# Varying a minibinder against Imm1

The starting design is a 90-residue minibinder that lays one strand alongside a strand of its target, the immunity protein Imm1 from Streptomycetaceae.

Target sequence: MSDRTPLQLYVYAVDDNDRPAVLEAIAEFSLALEWGQGETPPRHLELGRCYGVHEATLGSSDDLANLLRSSAPSAVFTLWQDPYMTADGHLVAHVPGVGSYETGCDAEGTPHVDAVGLAARLGRLAEDATVRDWLSGDGDGLLGVTVLAALHQHEKSCAA

Starting binder sequence: SYDNHRFLLYEQKEYDKVVERPNRAEVPVTLVVYDEDGNVVAEDDAILIMEKSVEDGEVSYSMTAILDDPSLGDVEEAFFERIAAVLAER

All structures and effects described here come from computation, with no experimental test behind them.

Binder F7 and L9 form backbone hydrogen bonds with target A115 and V113. The binder's helix and fifth strand cover the target helix running from A115, while binder K52 reaches the loop beyond it. Each variant is built on, and compared with, the best design so far, called the incumbent.

## I47T

With I47T, the binder is predicted to grip about as tightly as the incumbent. Neither side chain at this fourth-strand position keeps contact with the target, and the starting design stays.

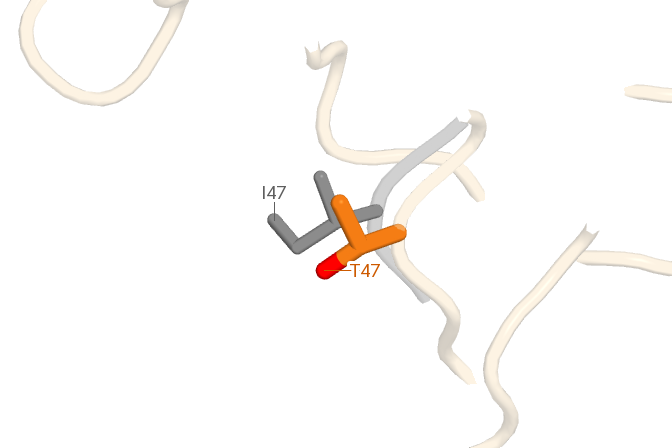
I47T, with the old side chain gray and the new orange; target residues, blue in other close-ups, are too distant to appear. In every panel, a dashed line is a polar contact in that particular model; the text follows the consensus of the predictions, so the two can differ.

## E20L/D68E

If the binder takes on E20L/D68E, its predicted engagement is enhanced. On the second strand, L20 keeps glutamate's contact with target R132 and adds L135, while loop position 68 stays off the interface. Better hydrophobic packing is a plausible cause, although the mutations are not separated. Both carry forward.

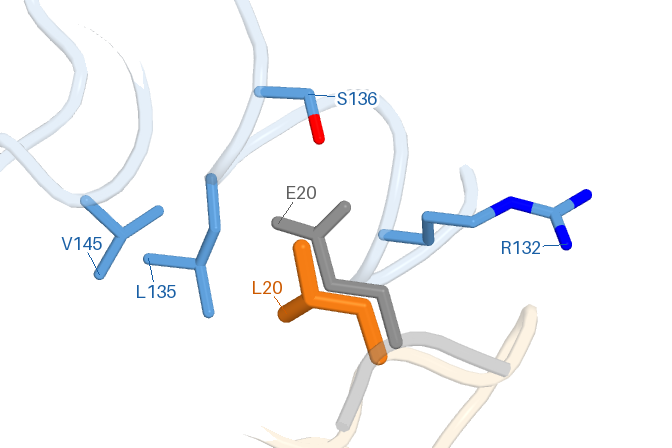
E20L beside target R132, L135 and V145.

## S62E

For S62E, the prediction is unchanged affinity. Serine and glutamate alike only graze target L122 from the fifth strand, so the incumbent stays.

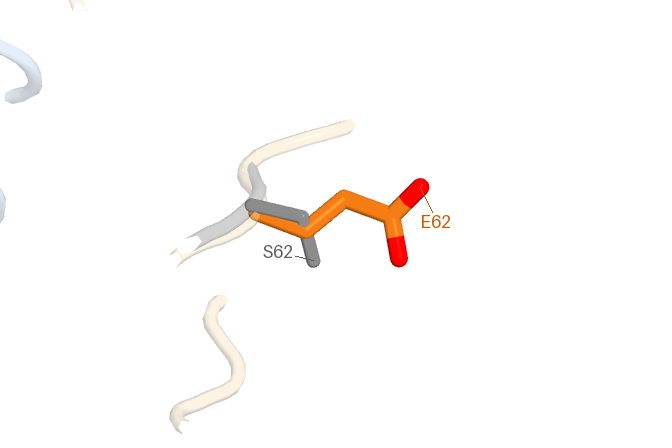
S62E, with no target residue near enough to draw.

## Y10H

The verdict on Y10H is essentially unaffected binding in the model. On the first strand, histidine retains tyrosine's packing against target H112 but loses T110, suggesting that the latter contact matters little. Y10 is kept.

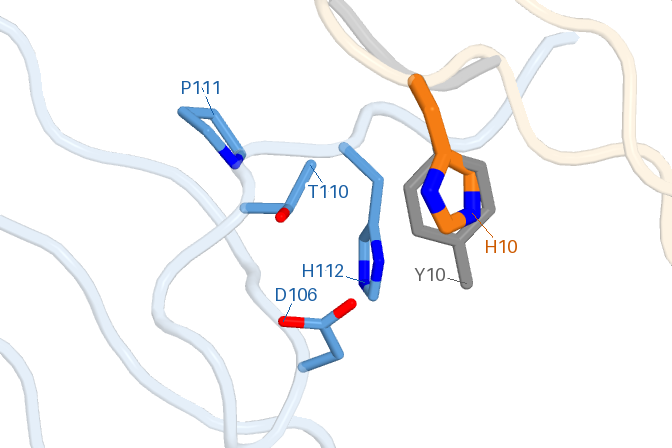
Y10H near target T110 and H112.

## L48S

Once L48S is made, the binder is expected to hold far more loosely. Fourth-strand L48 only brushes target L118 and L143, and serine makes no lasting contact. That hardly explains so large a loss; perhaps leucine supports the binder's own fold.

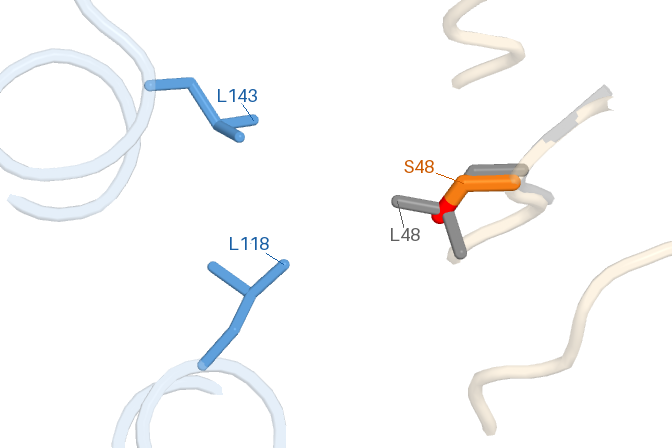
L48S with target L118 and L143.

## L8F

L8F impairs modelled engagement. Both side chains rest on target H112 and D114 from the first strand, so the contacts do not reveal why the bulkier ring fares worse.

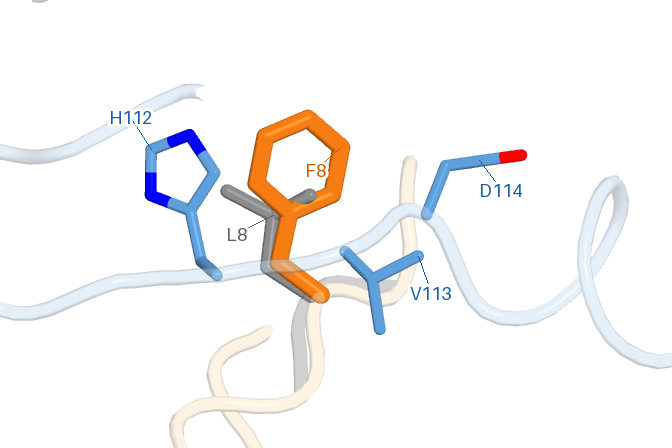
L8F against target H112, V113 and D114.

## K52Y

K52Y brings a large predicted loss of affinity. From the fourth strand, lysine donates hydrogen bonds to the backbone of target E127 and A129. Tyrosine instead lies against target T130, and a new bond from binder Y61 to target A129 apparently cannot compensate.

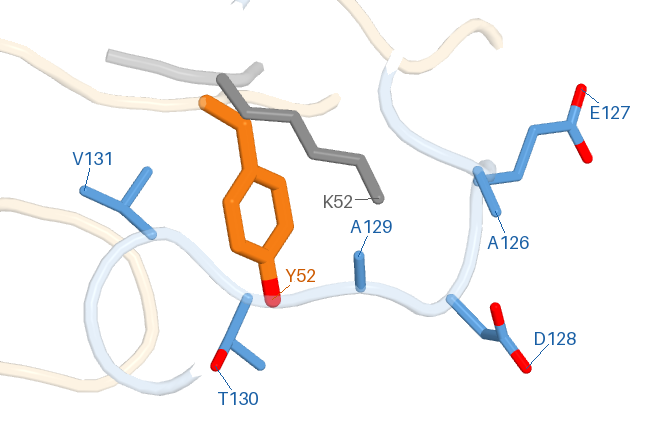
K52Y beside target E127, A129 and T130.

## E11F

The computed result for E11F is improved binding. On the first strand, glutamate lies against target P111, L143 and L148, a greasy setting for a charge. Phenylalanine keeps the backbone hydrogen bond to target P111 and contacts Y101, P111, V113, V145 and L148. Its ring probably suits this nonpolar patch better, and E11F joins the incumbent.

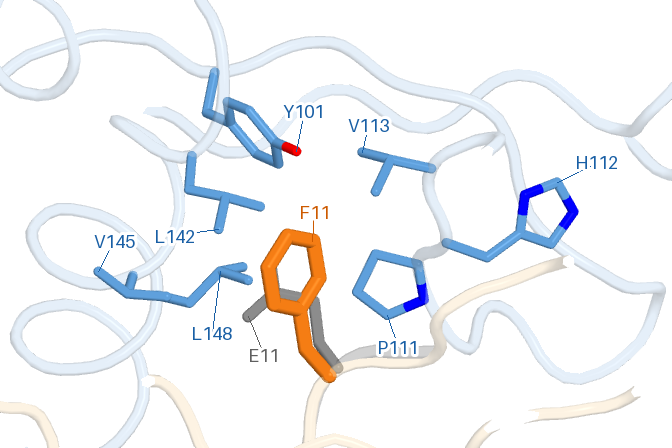
E11F among target Y101, P111, V113, V145 and L148.

## F7I/L9M

With F7I/L9M, the predicted grip loosens. Both first-strand positions keep their backbone hydrogen bonds, while I7 adds packing against target A115 and M9 adds target L118. Extra contacts need not mean a better fit, and these leave the loss unexplained.

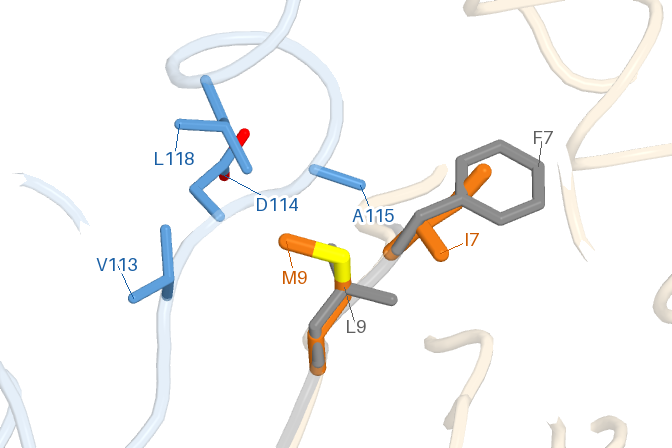
F7I/L9M alongside target V113, A115 and L118.

## D16E/L20E

If the binder adopts D16E/L20E, engagement is expected to suffer greatly. Loop position 16 has no stable target contact either way. L20 leans on target R132, whereas glutamate only skims R132 and L135, and binder R6 loses its salt bridge to target D114. This fits a preference for leucine at position 20 without isolating it.

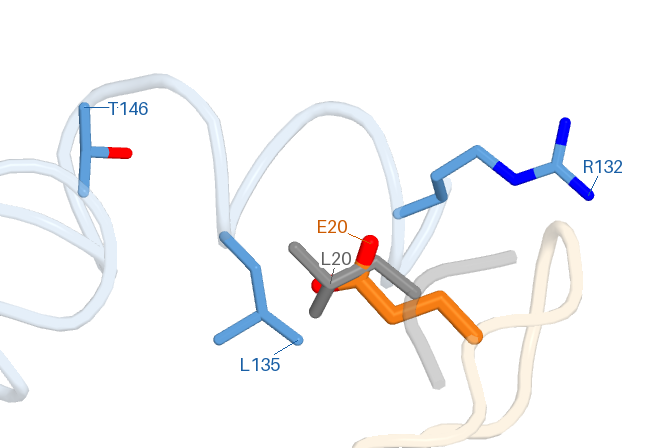
L20E near target R132 and L135.

## K52S

For K52S, predicted affinity falls. Serine scarcely reaches target A129, T130 and V131, and lysine's hydrogen bonds disappear. Since tyrosine also loses them, lysine's long reach and charged tip seem to matter.

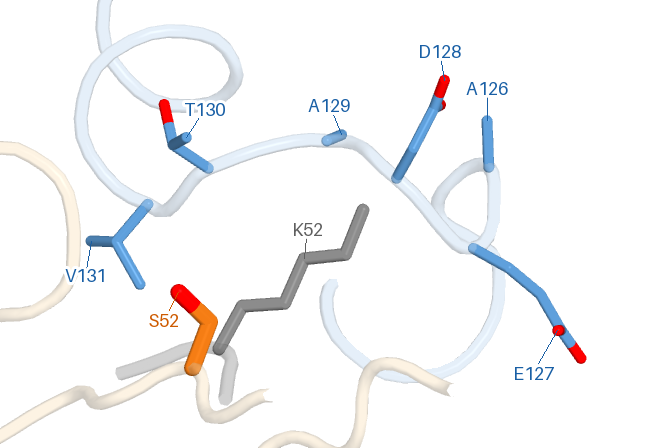
K52S with target E127, A129, T130 and V131.

## A25V

A25V comes out with better binding in the model. On the third strand, alanine only just meets target V131 and L135, while valine settles against both and W134. Its two extra methyl groups likely fill spare hydrophobic space. A25V carries forward.

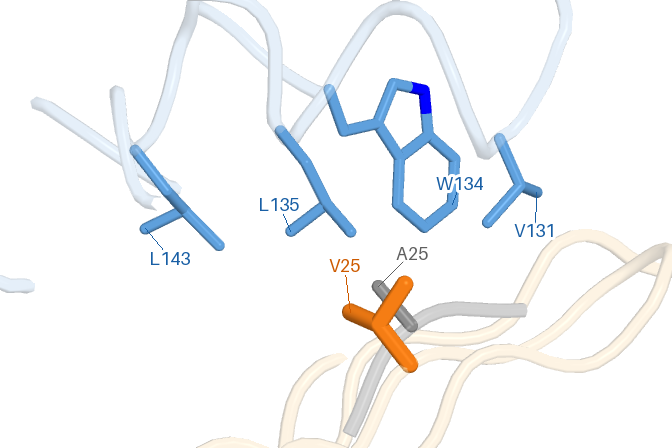
A25V facing target V131, W134 and L135.

## R6W

Once R6W is made, the binder is predicted to hold less tightly. First-strand R6 forms salt bridges with target D88 and D114, whereas tryptophan finds no steady partner. This acidic pair appears to favor a positive charge.

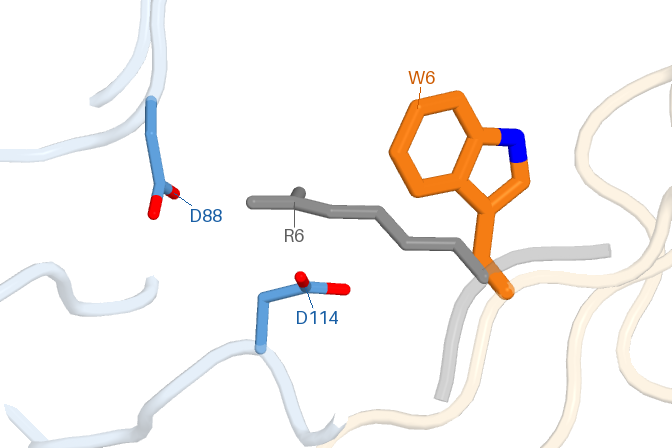
R6W with target D88 and D114.

## M50K

M50K severely impairs computed engagement. From the fourth strand, methionine nestles among target L118, L122, W134 and L143; lysine retains only L122. Placing a charge in this hydrophobic pocket is probably costly.

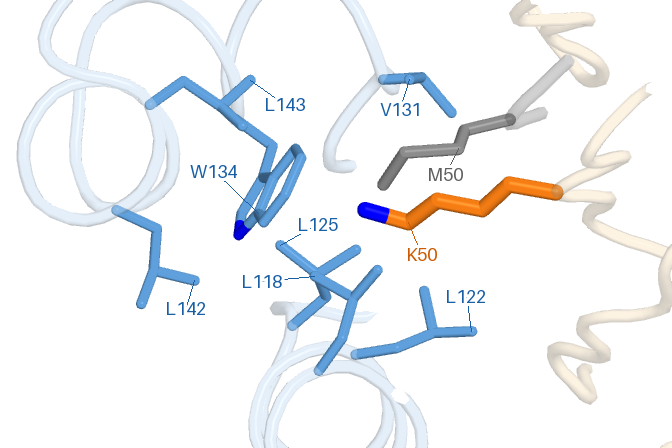
M50K amid target L118, L122, W134 and L143.

## M50L/I83L

The prediction for M50L/I83L is lower affinity. L50 trades methionine's pocket contacts for target L135. On the binder's helix, L83 keeps target A115 and A119 and adds V116. The lost pocket packing is the likelier cause, though either mutation could contribute.

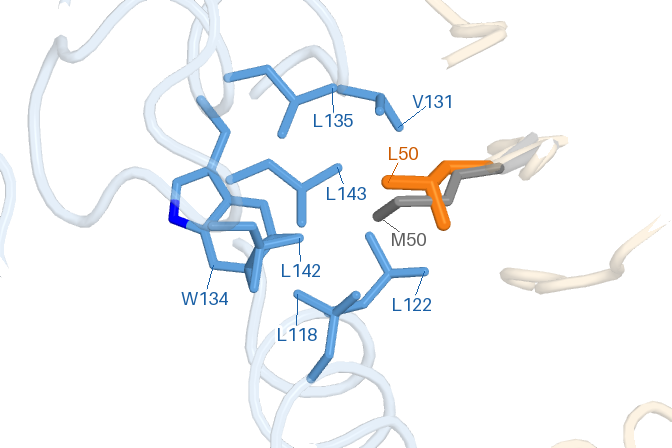
M50L near target L118, L122, W134 and L135.

## V18I/M50I

V18I/M50I yields poorer modelled binding. In a binder loop, I18 firms up a marginal contact with target V145. I50 keeps target L122 and W134 and adds V131, but loses L118 and L143. Branched side chains may fit this pocket less well than flexible methionine, although neither is tested alone.

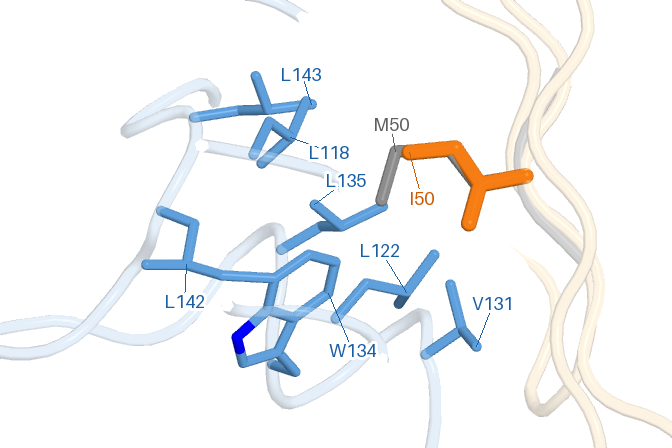
M50I among target L118, L122, V131, W134 and L143.

## L9I/L20A

With L9I/L20A, the expected grip is far looser. I9 preserves leucine's contacts with target V113 and A115, while A20 keeps target R132 but gives up V131 and L135. Lost packing at position 20 is again a reasonable suspect, though a cost from I9 cannot be excluded.

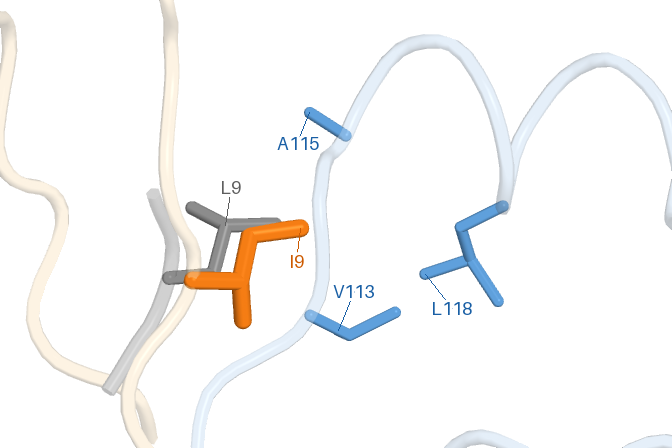
L9I beside target V113, A115 and L118.

## The resulting design

The best design overall carries E11F/E20L/A25V/D68E and is predicted to bind far better than the starting one, with a confidently modelled interface.

Final binder sequence: SYDNHRFLLYFQKEYDKVVLRPNRVEVPVTLVVYDEDGNVVAEDDAILIMEKSVEDGEVSYSMTAILEDPSLGDVEEAFFERIAAVLAER

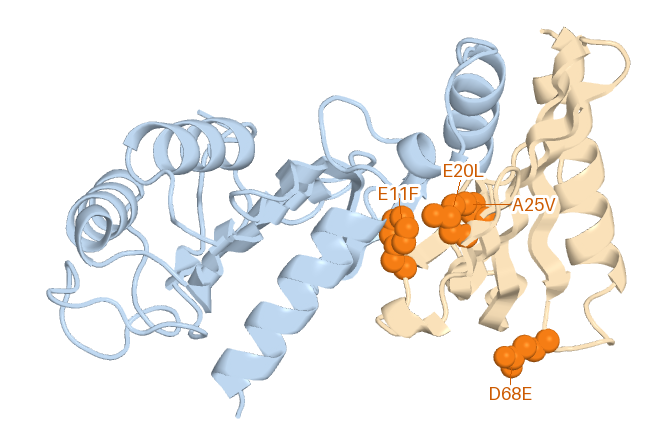
The final complex, with the target pale blue, the binder pale orange and the E11F/E20L/A25V/D68E side chains as orange spheres.

## What Imm1 wants from a binder

The predictions favor backbone pairing from binder positions 7, 9 and 11 to target A115, V113 and P111, supported by well-fitted hydrophobic side chains. These include aromatic F11 near target V145 and L148, V25 and probably L20 against target V131 and L135, and flexible M50 in the pocket around target L118 and W134. Two positive binder residues are also favored: R6 for target D88 and D114, and K52 for the backbone of target E127 and A129.

The same predictions argue against replacing those positive residues, putting lysine at binder position 50, enlarging L8 to phenylalanine, or swapping L48 for serine despite its scant target contact. More tentatively, because the mutations come in pairs, they discourage small or acidic residues at position 20, branched ones at 50, and changes to F7 and L9.